The target was a prophage protein from Enterobacterales.

Target sequence: MSHEITLQQAADKAVLAETIALLLEEYPGELPPTQAGMTINLIRRLCGEAACWLLEEQMLREAKQ

Starting binder: MSKKNRKRVEEIQKKADKGELTDREIAGAFMAVVLSAADEDELEDIAREAVQFLVKRAEETGAAKSPAAKKLLRFKKAALEGDPKEFERILNE

The two are predicted to dock like this:
Amino acid sequence: MSHEITLQQAADKAVLAETIALLLEEYPGELPPTQAGMTINLIRRLCGEAACWLLEEQMLREAKQ
Amino acid sequence: MSKKNRKRVEEIQKKADKGELTDREIAGAFMAVVLSAADEDELEDIAREAVQFLVKRAEETGAAKSPAAKKLLRFKKAALEGDPKEFERILNE
């Protein structure tokens, strides 16, 4: 098994998710439910993809030990 | 991204670069464009541009105070901009 994306690409996903969450949290206006849901879904997807990379890396390191 | 929303993003960036918007106004304006996206793909495109701009701006304005915080901000920027040479350079510091 090998990574389909690089460490940099995984880091990109995590940083993007973190910053979008901050923007959503600090937004002063009323959030339209559909678009807010899409934003939260994007955050969830990005976090999942970054977490998947970390789990793949853990499995690769354990296989080498 | 739609042509309309592309223009809105560029206008926000231009006004911010001229010093015409506060940090709160910049964040709110970007988020308003994000919330107007027609679909998830457009939402991601807008959000990415907004985030890239905000991270670059945080670096330029000296928002990070400690050497560790400054390094982290450069690292986040390199990750977001897809610059693997800069990313790896920072990783190895």

Every structure and effect reported here came from a computer's prediction of the interface, not from measurement.

## Variant 1: A27P and F87L

A first note, on A27P with F87L: the pair greatly weakened predicted affinity relative to our baseline, the starting binder. Binder A27 had grazed target L23, and binder F87 had rested against L7, Q8 and A11. Afterward, no reliable pose emerged. Proline may have disrupted helix 2, though the swaps were not tested separately.

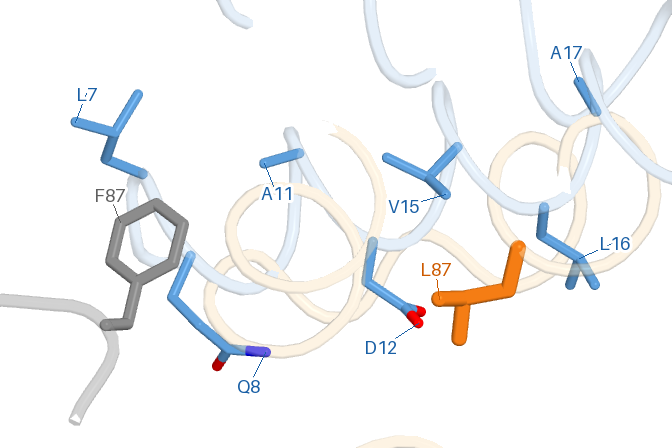
F87L is laid onto the earlier pose, with the old side chain gray, the new one orange, and target residues, including L7, Q8 and A11, blue. In every panel, a dashed line is a polar contact in that particular model; only those that persist from model to model count as bonds in the text.

## Variant 2: A27S and V34L

With A27S and V34L, predicted affinity sank far below the baseline. These helix 2 positions had only brushed target L23 and T39, respectively, and the variant could not be placed with confidence. Such light contacts did little to explain so large a loss.

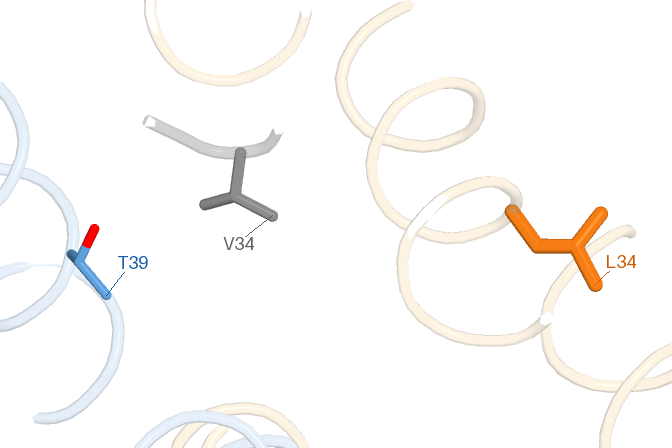
V34L is laid onto the earlier pose beside target T39.

## Variant 3: V51A and F87L

As for V51A with F87L, computed affinity improved greatly, making this the new baseline. Binder V51 had touched target L16 and T19, whereas alanine kept only T19. Binder L87 preserved phenylalanine's contacts with L7, Q8 and A11, and binder L43 gained target I20. Perhaps the helices settled together better, but neither swap could take the credit alone.

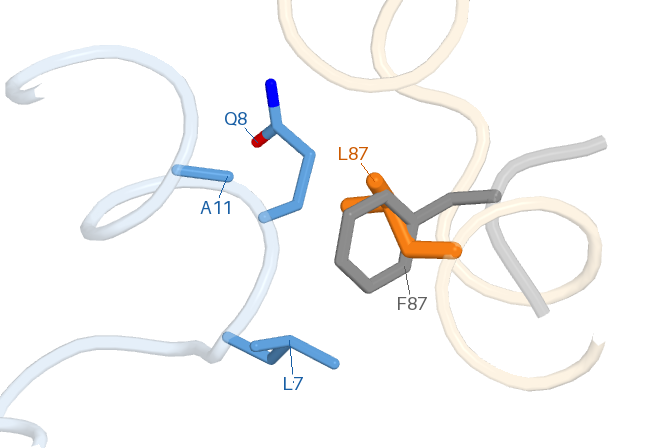
F87L appears with target L7, Q8 and A11, the old binder laid onto the new pose.

## Variant 4: M31F and L91M

Next came the binder carrying M31F and L91M, which underperformed the baseline in modelled binding. Binder F31 kept target L23, L24 and Y27 and added L31 and T39, while position 91 stayed against target L7. So a wider reach did not ensure a better fit. The rigid ring may have suited this patch less than flexible methionine.

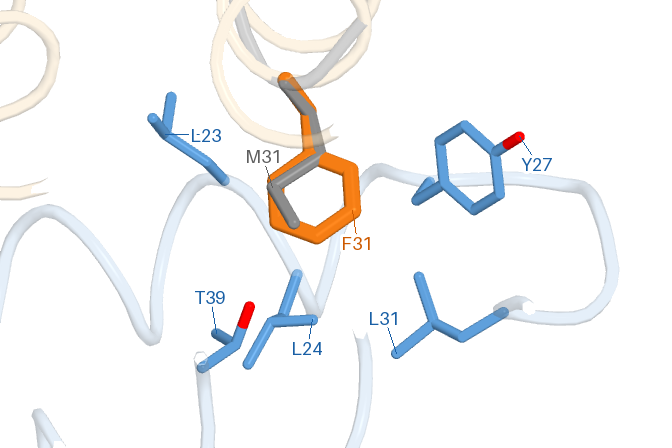
M31F is shown among target L23, L24, Y27, L31 and T39.

## Variant 5: M31V and L80M

The thing to know about M31V with L80M is that it weakened the predicted interaction. The shorter valine held target L23 and Y27 but lost L24. Binder M80 added target D12 to V15, and binder D83 gained a backbone hydrogen bond to Q8. Losing methionine's reach at 31 possibly outweighed those additions.

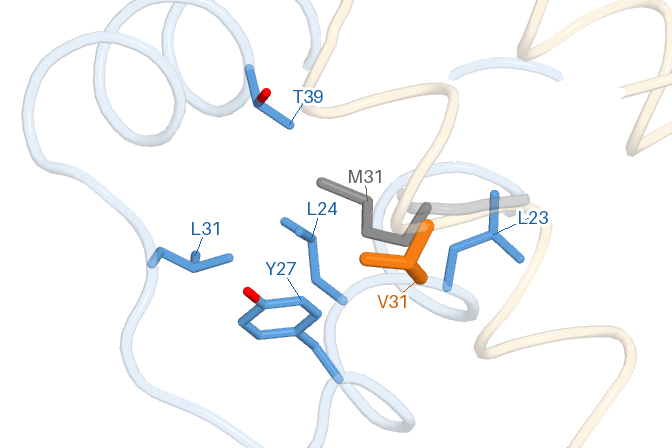
M31V faces target L23, L24, Y27, L31 and T39.

## Variant 6: A51M and F75S

Note that A51M with F75S left predicted affinity about as it was, so the baseline stayed. Binder M51 reached beyond target T19 to V15 and L16, while serine gave up F75's contacts with A11 and V15. Binder L43 and L91 also lost packing. The hydrophobic gains and losses may have cancelled.

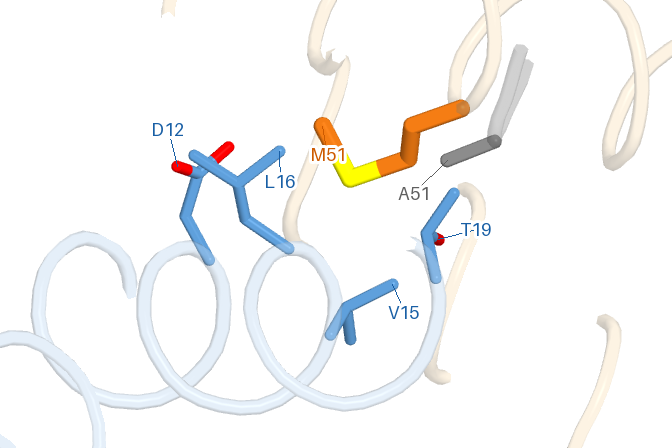
A51M is drawn with target D12, V15, L16 and T19.

## Variant 7: F30M and F75D

This variant, with F30M and F75D, fell below the baseline in expected affinity. Binder position 30 still met target L23, but D75 had no lasting contact. Removing a ring from nonpolar target A11 and V15 and putting a charge nearby was plausibly costly, even though binder L91 gained W53 and binder N92 hydrogen-bonded to R61.

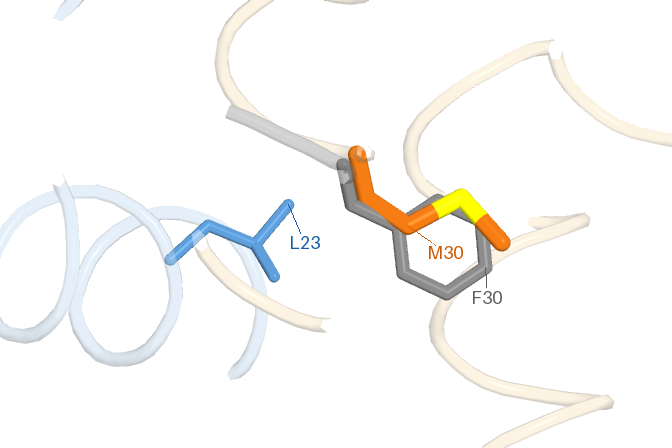
F30M sits beside target L23.

## Variant 8: A27D and A47I

For A27D with A47I, computed affinity was greatly diminished versus the baseline. The alanines had nestled against target E26 and I20, respectively. Now the pose shifted, their replacements only skimmed target Y27 and L42, and binder R24 lost its salt bridge to E26. Repulsion between the acids, or crowding by isoleucine, could have displaced the binder.

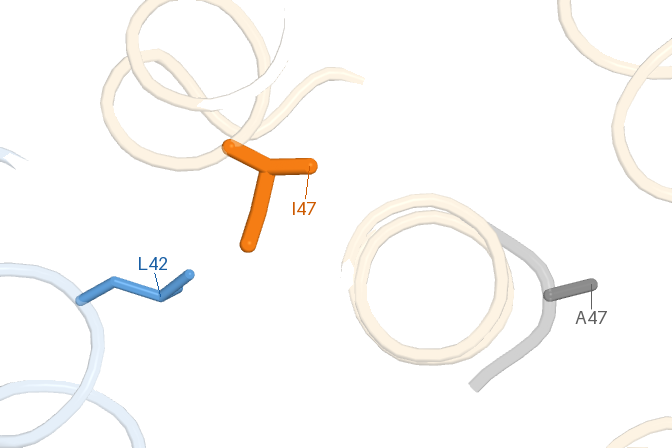
A47I appears near target L42, the old binder laid onto the new pose.

## Variant 9: A47S and R48E

The binder carrying A47S and R48E fell far short of the baseline in predicted binding, with no dependable pose. Binder A47 had met target I20, while binder R48 had lain against L16 and formed a salt bridge with D12. Reversing that charge probably set acid against acid, and serine brought polarity to a greasy contact.

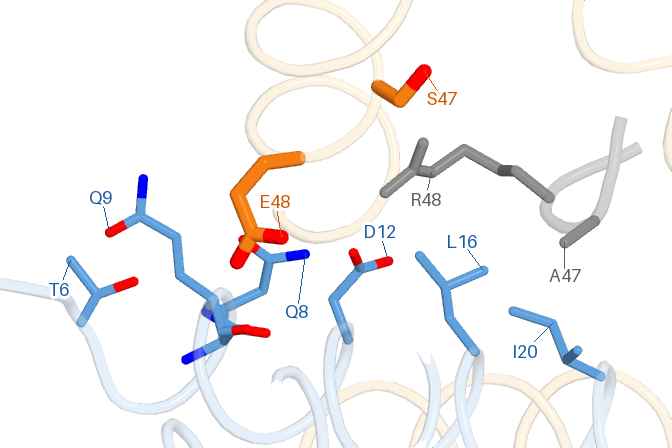
A47S and R48E are laid onto the earlier pose near target D12, L16 and I20.

## Variant 10: L35T and K76Y

The point about L35T with K76Y is that it sharply weakened the modelled interaction. Binder L35 had leaned on target Y27, L31 and Q35, and binder K76 had touched V15 and paired with E18. No trustworthy pose remained. Threonine offered less nonpolar surface and tyrosine no positive charge, so either might have contributed.

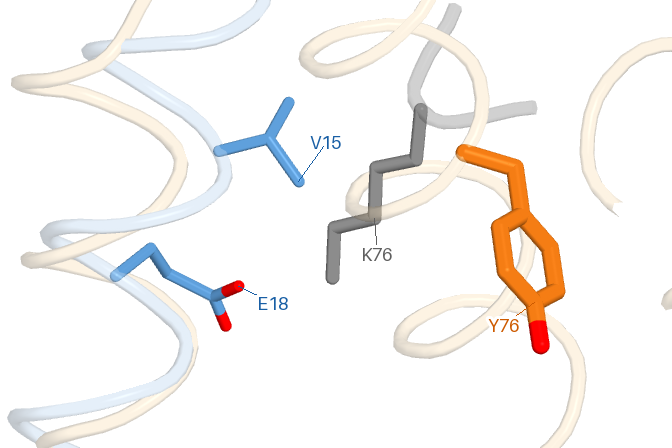
K76Y is laid onto the earlier pose beside target V15 and E18.

## Variant 11: A27Y and G82S

A note on A27Y with G82S: predicted affinity dropped steeply. Binder A27 had sat against target E26, and G82, in a binder loop, had scarcely reached Q8. The variant's placement was uncertain. Tyrosine may have been too bulky, or the loop may have needed glycine's flexibility.

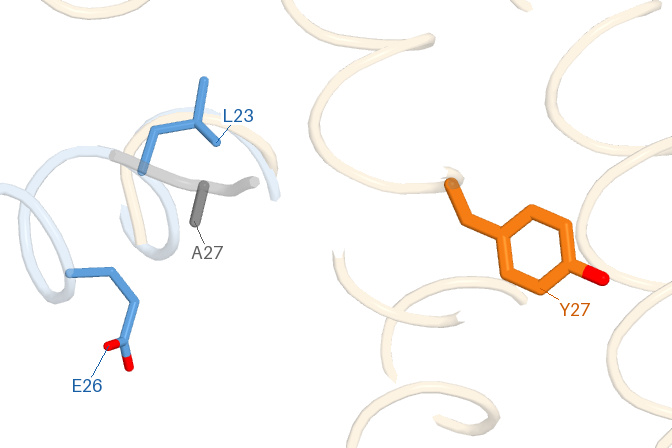
A27Y is laid onto the earlier pose beside target L23 and E26.

## Variant 12: L43I and P84E

With L43I and P84E, predicted affinity rose above the baseline, and both swaps were carried forward. Binder I43 kept target L42 but released I20. Where P84 had hardly met target Q8, glutamate hydrogen-bonded to its backbone. Binder A50 also gained L23, and binder L91 gained W53 and R61. The new bond and the added packing could both have helped.

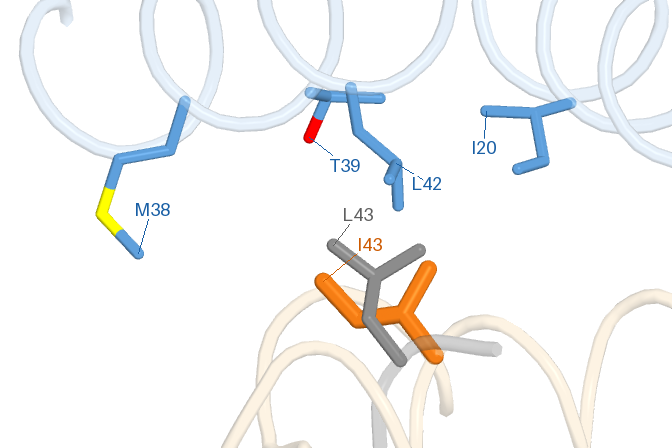
L43I is shown with target I20, M38, T39 and L42.

## Variant 13: K76A and L87V

As for K76A with L87V, computed affinity diminished versus the new baseline. Binder A76 still touched target V15 but lost the salt bridge to E18, and binder V87 kept L7 and Q8 but missed A11. Shortening these side chains apparently cost more than was recovered elsewhere, including a hydrogen bond from binder E40 to target N41.

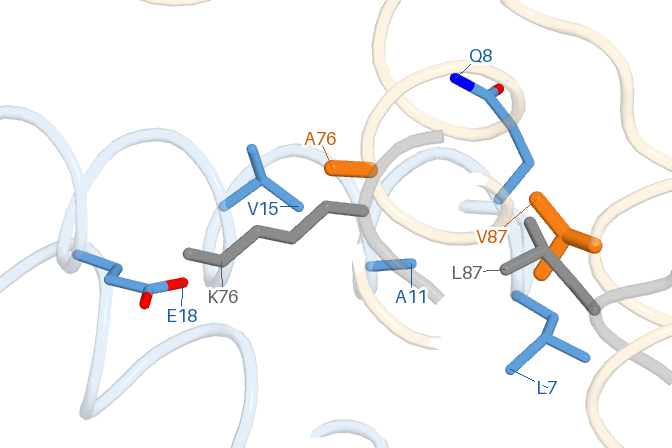
L87V and K76A appear with target L7, Q8, A11, V15 and E18.

## Variant 14: L35F and L72H

Then came the binder carrying L35F and L72H, which outperformed the baseline in modelled binding and replaced it. Binder F35 lost a backbone hydrogen bond to target Q35 but extended its packing from Y27, L31 and Q35 to L24 and P32. Binder L72 had lacked a steady partner, whereas histidine hydrogen-bonded to target E18. Broader nonpolar coverage, the new polar link, or both could explain the gain.

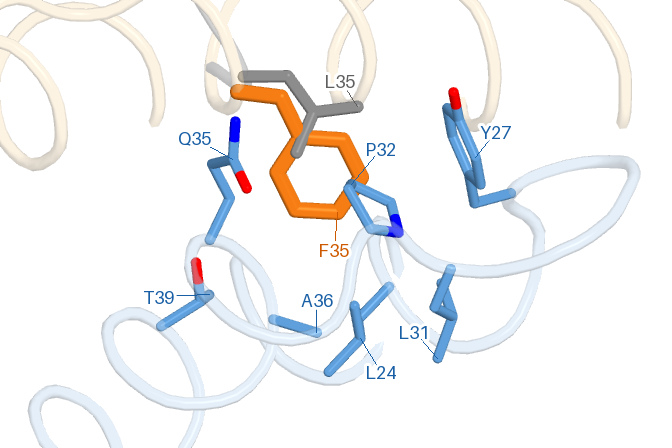
L35F lies among target L24, Y27, L31, P32 and Q35.

## Variant 15: A51R and L80F

The thing to know about A51R with L80F is that it weakened the predicted interaction. Binder R51 kept target T19, added V15 and formed a salt bridge with D12, but F80 lost leucine's hold on V15. Since binder R48 already paired with D12 in the baseline, another arginine may have offered little.

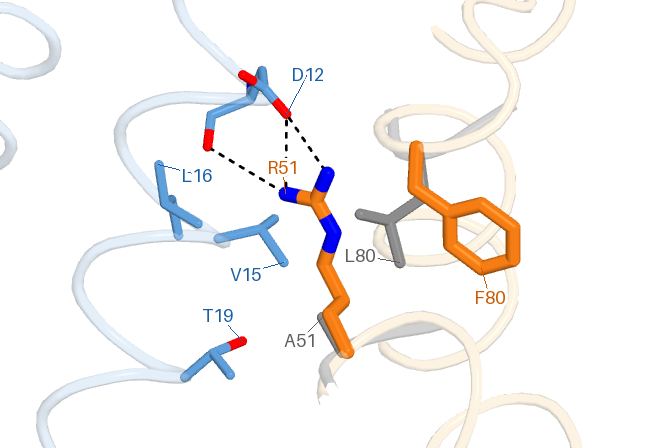
A51R and L80F are drawn with target D12, V15, L16 and T19.

## Variant 16: F35E and L80S

Note that F35E with L80S lowered expected affinity. Binder E35 hydrogen-bonded to target Y27 and retained L31 and P32, but lost L24 and Q35. Serine at 80 only grazed target V15, where leucine had made firm contact. Both polar replacements probably covered these largely hydrophobic patches less well.

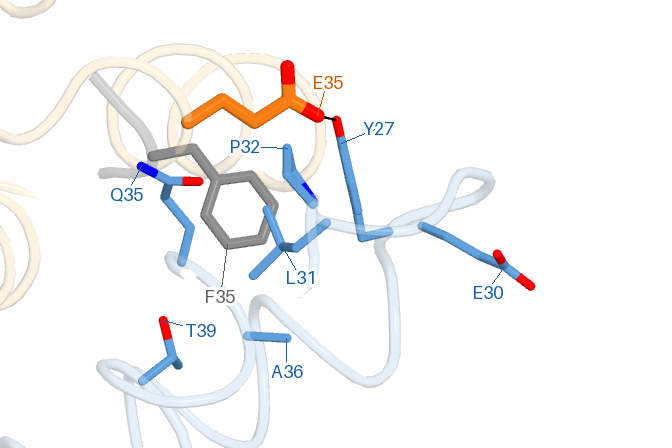
F35E is shown near target Y27, L31, P32 and Q35.

## Variant 17: F35M and L87V

With F35M and L87V, predicted affinity sank below the baseline. Binder M35 recovered the backbone hydrogen bond to target Q35 but no longer packed against L24 or Q35. Valine at 87 again missed target A11, and binder L91 again lost W53. Both swaps stayed hydrophobic, suggesting that size and shape mattered too.

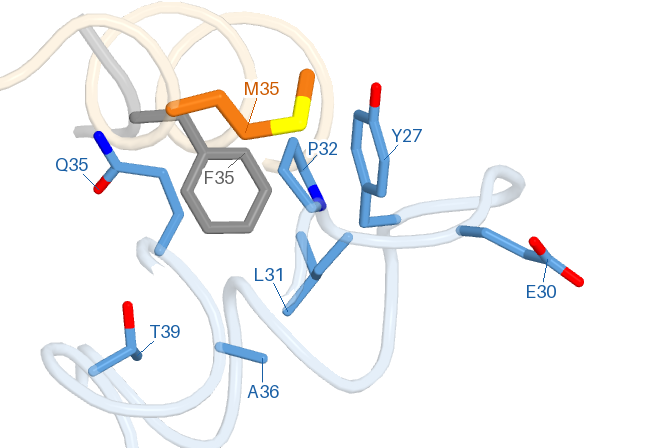
F35M appears near target Y27, L31, P32 and Q35.

## What the predictions favored

The best design overall was variant 14, which carried L35F, L43I, V51A, L72H, P84E and F87L and was predicted to bind far better than the start.

Its sequence: MSKKNRKRVEEIQKKADKGELTDREIAGAFMAVVFSAADEDEIEDIAREAAQFLVKRAEETGAAKSPAAKKHLRFKKAALEGDEKELERILNE

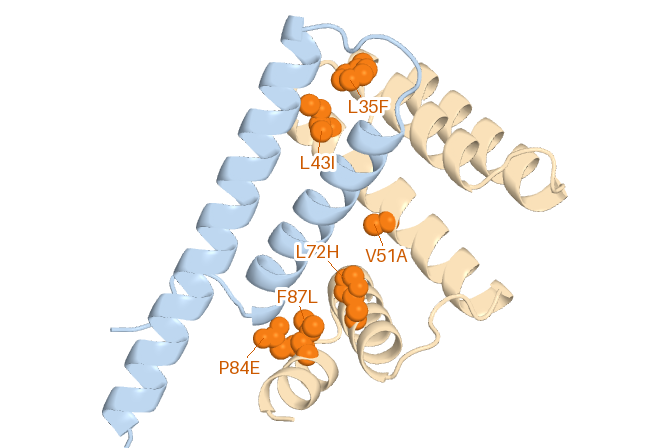
The whole final complex shows the target in pale blue, the binder in pale orange, and side chains that differ from the start as orange spheres.

So what did this target want? Because swaps came in pairs, each positional preference is an inference. The predictions favored hydrophobic cover over target L23, L24, Y27, L31 and P32, supplied by flexible methionine at binder position 31 and an aromatic ring at 35. Along target L7, A11 and V15, they favored leucine at 87 and 80, with phenylalanine at 75. Binder I43 covered target L42, and alanine served at 51, although methionine was tolerated there alongside F75S.

Around that packing, the favored design answered target acids with basic or hydrogen-bonding side chains: binder R48 for D12, K76 and H72 for E18, and R24 for E26. Binder E40 paired with target R45, and binder E84 bonded to the backbone of Q8.

Above all, the predictions favored keeping alanine at binder positions 27 and 47, since every variant that changed either fared far worse. They also argued against removing the salt bridges at 48 and 76, shortening 31 or 87, and putting polar side chains at 35 or 80.